# Tuning a nanobody against GrlR

The surface this nanobody covers on GrlR, a negative regulator from Enterobacterales, consists mostly of beta strands, with short loops alongside. It mixes hydrophobic and charged side chains.

Target sequence: MKDGIYRVTFDSNQNDYGFGIVTVRNGSINGGDHTCYYQGVFVGDKVDLRVVTYNKNNTSVFGDLDKFNLDLSFREMPGGAVFDGCVSGRSDLKLKGSMHFLDDAV

Starting nanobody: QVQLQESGGGLVQAGGSLRLSCAASGSDVSENVVGWYRQAPGKEREFVAAILDDGGTLYADSVKGRFTISRDNAKNTVYLQMNSLKPEDTAVYYCAVIDFWDLKKEYWGQGTQVTVSS

Predicted complex (target, then binder):
Amino acid sequence: MKDGIYRVTFDSNQNDYGFGIVTVRNGSINGGDHTCYYQGVFVGDKVDLRVVTYNKNNTSVFGDLDKFNLDLSFREMPGGAVFDGCVSGRSDLKLKGSMHFLDDAV
Amino acid sequence: QVQLQESGGGLVQAGGSLRLSCAASGSDVSENVVGWYRQAPGKEREFVAAILDDGGTLYADSVKGRFTISRDNAKNTVYLQMNSLKPEDTAVYYCAVIDFWDLKKEYWGQGTQVTVSS
Repeated sequence: MKDGIYRVTFDSNQNDYGFGIVTVRNGSINGGDHTCYYQGVFVGDKVDLRVVTYNKNNTSVFGDLDKFNLDLSFREMPGGAVFDGCVSGRSDLKLKGSMHFLDDAV
Repeated sequence: QVQLQESGGGLVQAGGSLRLSCAASGSDVSENVVGWYRQAPGKEREFVAAILDDGGTLYADSVKGRFTISRDNAKNTVYLQMNSLKPEDTAVYYCAVIDFWDLKKEYWGQGTQVTVSS
């Protein structure tokens, strides 16, 4: 995955969607949206993404979960990627989304 | 059953333009990843452009600024506008749909030939 700043969009199978910003740097992916922040490390095309709600006025795309991990797989393309996966230990809670390269980080 | 039909290829002089179309059935272009790939003789298939379910677009560096991908959801069709064509763009162009909920499921058209003469 090319280092830089990415816009992300995502949908859950709980009929919610969101969008946020992430930074990819040296195999790490970190970022957030107006509800949660995310932290993870790429192992090949996979990420175990830690997601934590910081905004008490909002809920995550999985509603009741304030803190969870996502088991994500990525399919890279020039300028971006798509990804899919589930909440760790909850294969019934699925997430899919897209990443679009915006700019280099400073 | 997903079926993809490419059209709009042909012979064109360098500097010219073509518009490719990919008409889809059995899959909704607005809900999946739809991309264009190309393969020149003796080379591996390479990515050209994609339009994602969120409407965002991605381009290979070799075509950025010259090619534009778009979609018409009412016609369930994706287009590739190719401007400032170069002989290096000569290839068979394939449309592909990648299932957004299962990124390992992909569907391909039969391809359309684009030939750019110098």

All structures and binding effects described here are computed, not measured. Each variant is compared with the template, the best design so far. Numbering runs sequentially along each chain, and residues belong to the binder unless marked as the target's.

## CDR3 and CDR2 over the strands

Does F100W/D102N/E106Q bind more tightly than the starting template?

Prediction: No, binding is weaker. In the template, F100 lies against target K96 and G97, and E106 forms a salt bridge with target R75. The variant cannot be placed reliably, and no single mutation can be blamed.

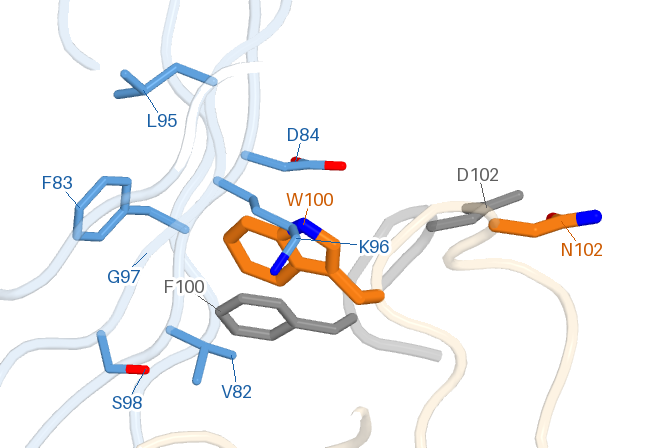
F100W and D102N overlaid on the earlier pose near target D84 and K96, with old side chains gray, new ones orange and target residues blue. Dashes in these pictures mark polar contacts in a single prediction; the text goes by what most predictions agree on, which may be fewer bonds.

If we swap in L103P, does the binder hold on differently?

Prediction: Yes, it loses hold. L103 contacts target V82, F83 and D84 and makes a backbone hydrogen bond to target R75. Proline restricts the backbone and lacks an amide hydrogen, which may explain why no dependable pose emerges.

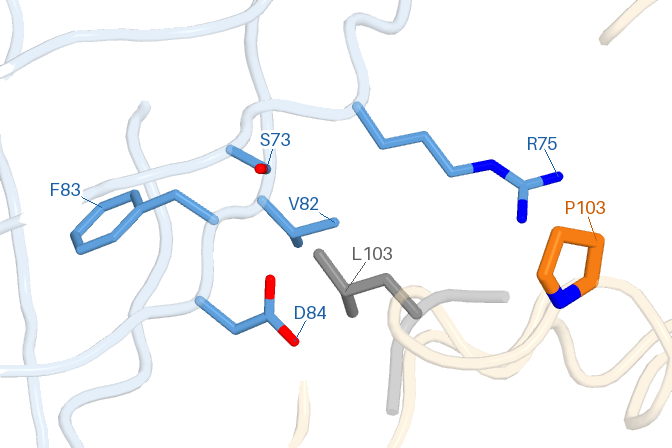
L103P overlaid on the earlier pose near target R75 and V82.

Is L52F affinity-enhancing, affinity-reducing or affinity-neutral?

Prediction: Affinity-reducing. L52, in CDR2, rests against target V82 and H100. A ring may be too bulky here, though the variant's placement is uncertain.

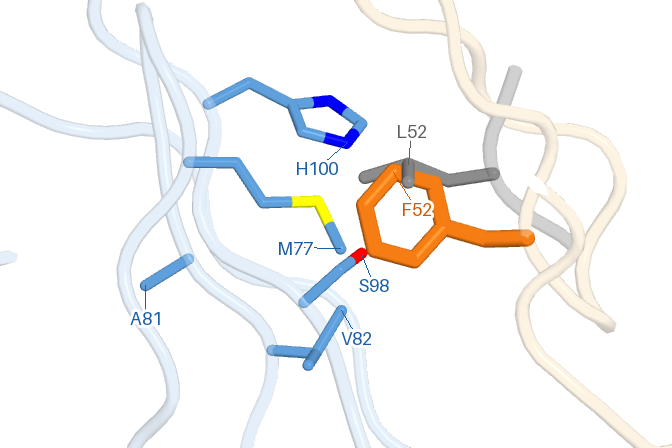
L52F beside target V82 and H100.

Does L103N bind more tightly than the template?

Prediction: Yes, and it becomes the template. Asparagine gives up leucine's packing and only grazes target D84, while D99 gains a salt bridge to target K96 and CDR2 contacts rearrange. These mixed changes do not clearly explain the gain.

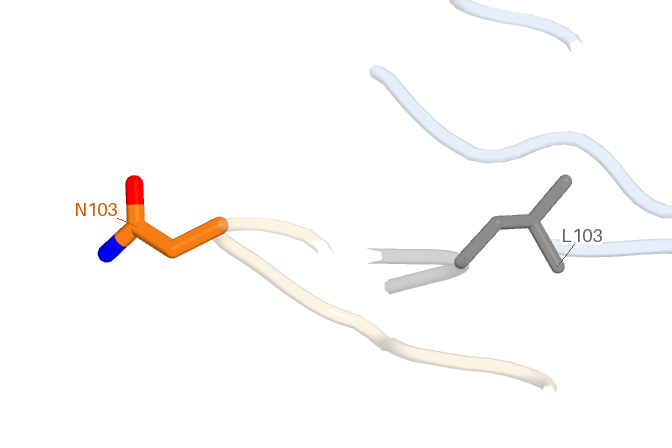
L103N, with the old binder overlaid on the new pose.

Does D99K/N103L change the binder's hold?

Prediction: Yes, it holds far better and becomes the template. Leucine regains its packing and its backbone bond to target R75, while K99 has no lasting partner. Only D99K now differs from the start, so it helps in that background, for reasons the contacts leave unclear.

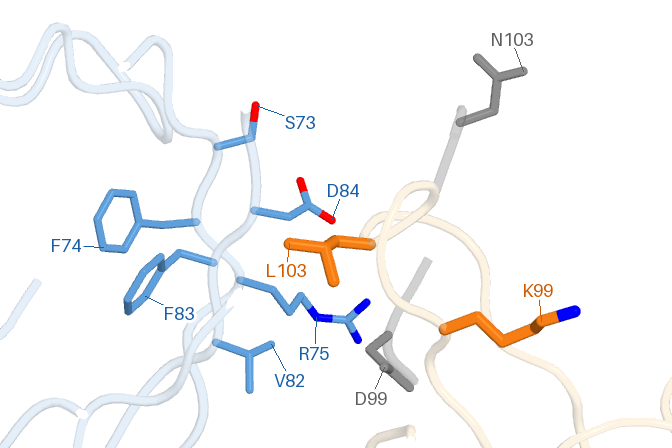
N103L and D99K, with the old binder overlaid on the new pose and target R75, V82 and D84 shown.

## Around target M77 and H100

How does V33I/G56S classify for affinity?

Prediction: Neutral, so the template stays. In CDR1, I33 keeps target V82 but loses target M77. S56 adds a hydrogen bond to target H100, perhaps offset by contacts lost at L52 and D53.

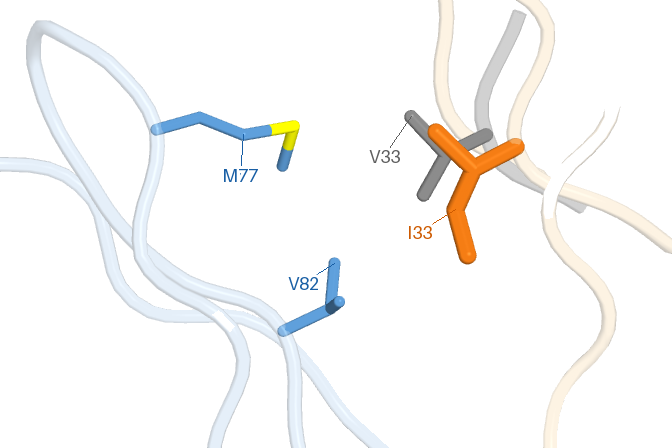
V33I beside target M77 and V82.

Does V33I/G56S/L58F bind more tightly?

Prediction: No, binding is essentially unchanged. F58 keeps leucine's contacts with target M77, G79 and G80 and also reaches target H100. L52 and D53 again lose contacts, possibly cancelling any benefit.

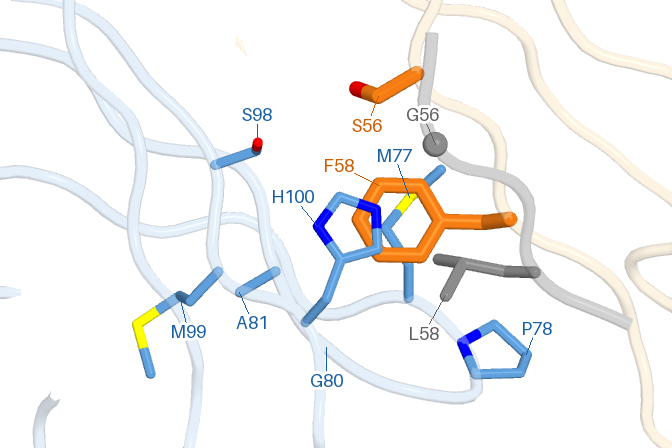
L58F and G56S near target M77, G80 and H100.

## The CDR3 loop and its surroundings

If we swap in F100L, does the hold change?

Prediction: Yes, it weakens greatly. Leucine still meets target V82 and K96 but loses target F83, and neighboring W101 loses its contacts with target D84 and G85. The phenyl ring probably helps seat this stretch of loop.

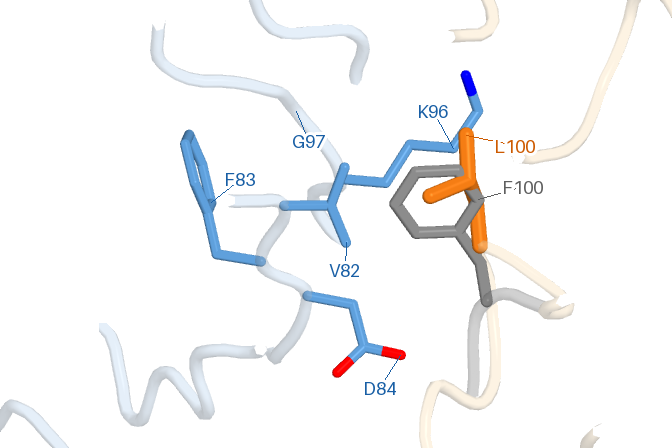
F100L beside target V82, F83 and K96.

Does D102T enhance affinity, reduce it or leave it alone?

Prediction: It reduces affinity sharply. Either residue only brushes target D84, yet the pose shifts. Aspartate may support a loop shape that beta-branched threonine disturbs, but direct contacts do not explain the loss.

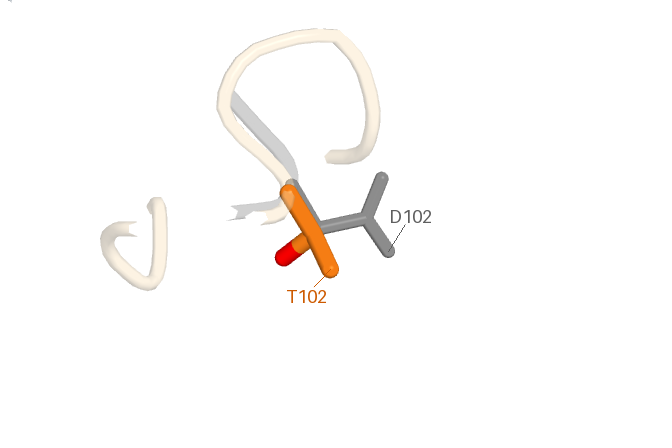
D102T in close-up.

Is D54N/I98Q/L103I a tighter binder?

Prediction: No, it is far weaker. N54 loses a hydrogen bond to target H100, while Q98 still lies against target R75. I103 loses target F83 and the backbone bond to target R75. Its branching may fit poorly, though the three effects cannot be separated.

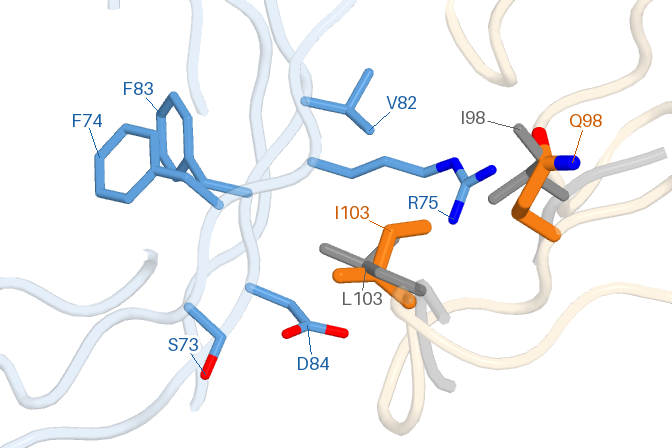
L103I and I98Q near target R75, V82 and F83.

## The flanks at target H100 and R75

Does V33I/L58F/K104S hold on any differently?

Prediction: Not really. I33 loses target M77, F58 gains target H100, and S104 gives up lysine's salt bridge to target D45. Gains and losses appear to balance.

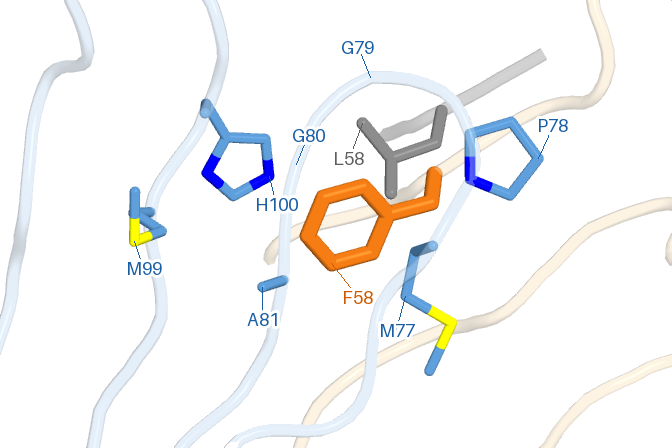
L58F beside target M77, G79, G80 and H100.

Which way does T57I/E106W move affinity, if at all?

Prediction: Steeply down. Position 57 skims target H100 either way. Tryptophan still leans on target R75 but cannot pair with its charge as glutamate does. The lost bridge, the added bulk or T57I could each contribute.

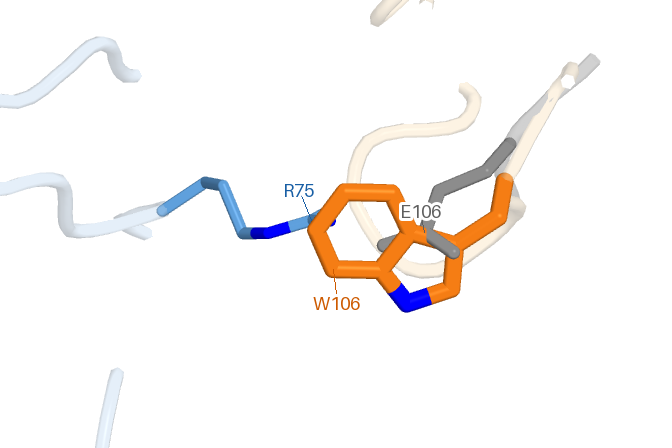
E106W beside target R75.

Does F100W/E106P bind more tightly?

Prediction: No, binding is much weaker. W100 trades target F83 for target D84, and P106 nearly loses touch with target R75. An oversized ring or a constrained backbone could be responsible.

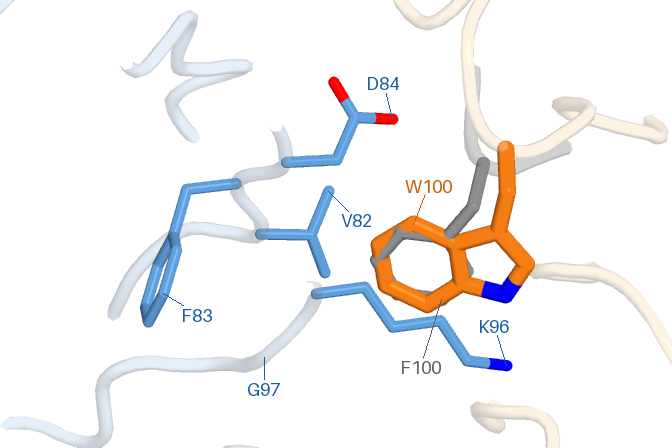
F100W near target V82, D84 and K96.

If we swap in L58F/K99D/K104S, does the hold change?

Prediction: Yes, it holds better and becomes the template. F58 adds target H100, while F47 and A50 replace V33 and L52 against target M77. Neither the restored D99 nor S104 keeps a steady partner, and the bridge to target D45 goes. Repacking may explain the gain, but no mutation earns sole credit.

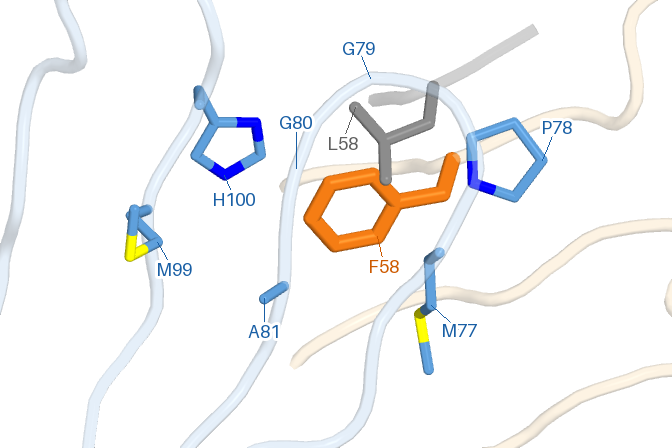
L58F with target M77, G79, G80 and H100.

## Across the binding face

Is V33I/F58I/L103P enhancing, reducing or neutral?

Prediction: Strongly affinity-reducing, with no trustworthy pose. The variant removes the ring spanning target M77 and H100, and the leucine whose backbone now bonds to target D84. Proline is a likely contributor, since it also hurts alone.

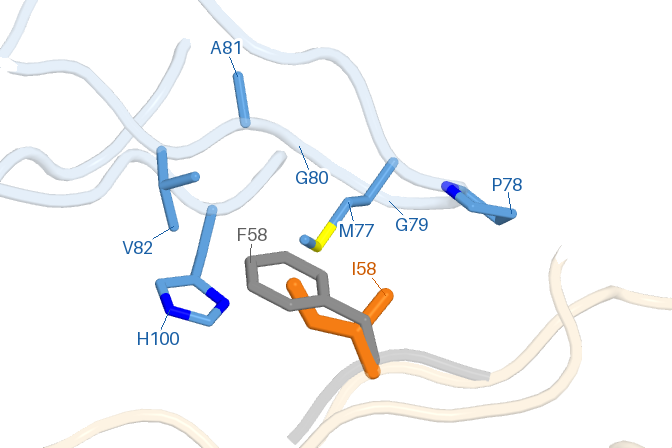
F58I overlaid on the earlier pose near target M77 and H100.

Does V33I/I98T/L103Y bind more tightly?

Prediction: No, far more weakly. I33 meets target V82 and Y103 keeps leucine's packing partners, but the smaller T98 scarcely reaches target R75. F100 and W101 also shed contacts. Lost packing at 98 or crowding by tyrosine may be the cause.

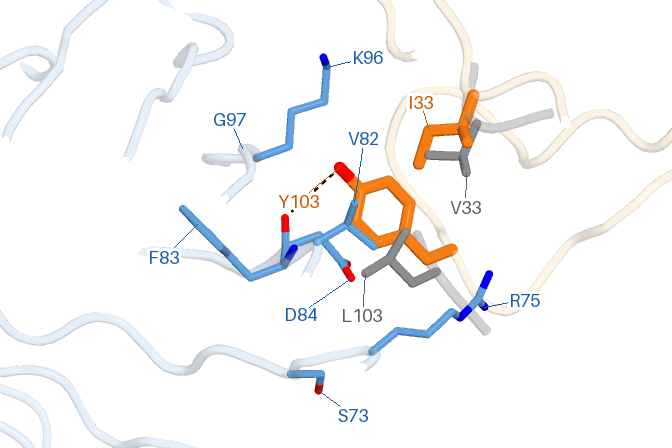
L103Y and V33I near target R75, V82 and F83.

Does E106M alter the binder's hold?

Prediction: No, it is much the same. Methionine gives up the salt bridge to target R75, which suggests that this charge pair is dispensable in this template.

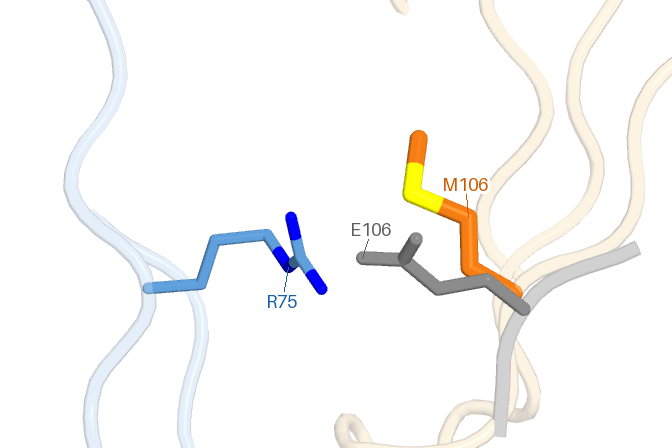
E106M beside target R75.

How does T57Y/D102H classify?

Prediction: Affinity-neutral. Y57 gains a backbone hydrogen bond to target H100, and H102 removes a negative charge near target D84. Both look helpful, so the contacts do not explain the flat result.

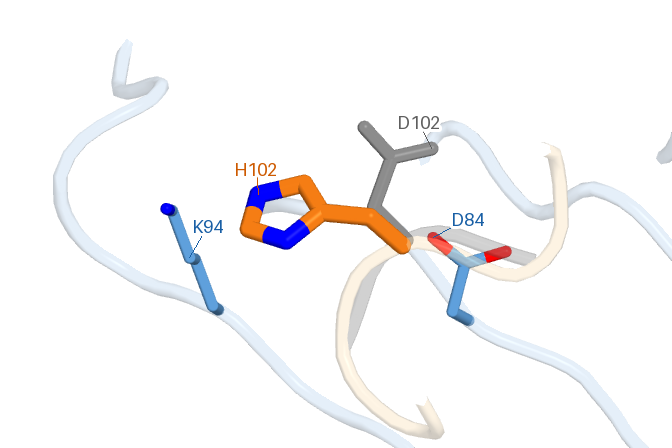
D102H near target D84 and K94.

Does F58L/F100W/W101T bind more tightly?

Prediction: No, binding is far weaker, and the pose is unresolved. In the template, W101 spreads across target D11 to N13 and target K94 to K96. Threonine is probably too small to replace it, though the changes at 58 and 100 may also cost packing.

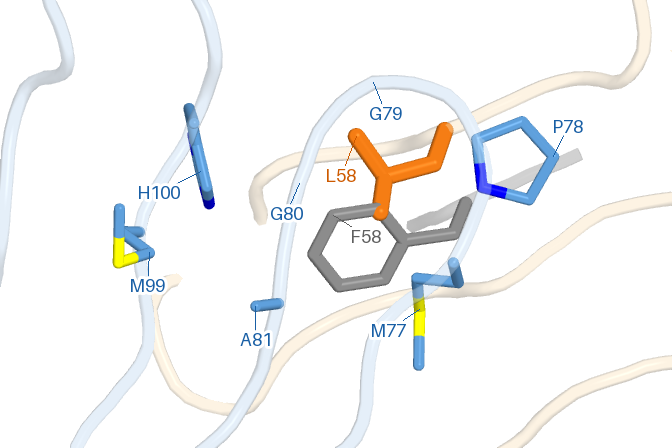
F58L beside target M77, G80 and H100.

## What GrlR wants from a binder

The best design is the L58F/K99D/K104S variant. With position 99 restored, it differs from the start only by L58F/K104S, yet it is predicted to bind far better, through a confidently modelled interface.

Final nanobody: QVQLQESGGGLVQAGGSLRLSCAASGSDVSENVVGWYRQAPGKEREFVAAILDDGGTFYADSVKGRFTISRDNAKNTVYLQMNSLKPEDTAVYYCAVIDFWDLSKEYWGQGTQVTVSS

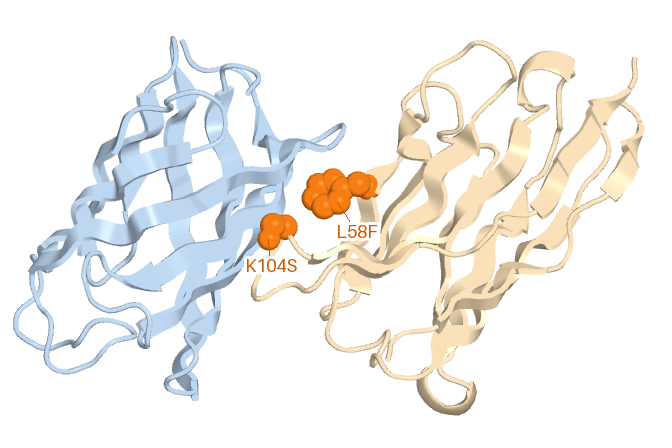
The final complex, with the target pale blue, the binder pale orange and L58F and K104S as orange spheres.

The predictions favor closely fitted hydrophobic side chains over the strands: leucine at 52 and phenylalanine at 100 on target V82, tryptophan at 101 across target N13 and K96, and leucine at 103 along target V82 to D84. Asparagine at 103 also helps in the starting background. On the flanks, the best model places F47 and F58 around target M77, I98 against target R75, and D53 in a salt bridge with target K96, although these are not tested singly.

Charge pairs are a less reliable guide, since those from positions 104 and 106 can be lost without a net predicted penalty. The predictions argue against L52F, F100L, D102T and L103P, each harmful alone. More tentatively, they disfavor tryptophan at 100, polar replacements at 98, isoleucine or tyrosine at 103, and tryptophan or proline at 106, all seen only in combinations.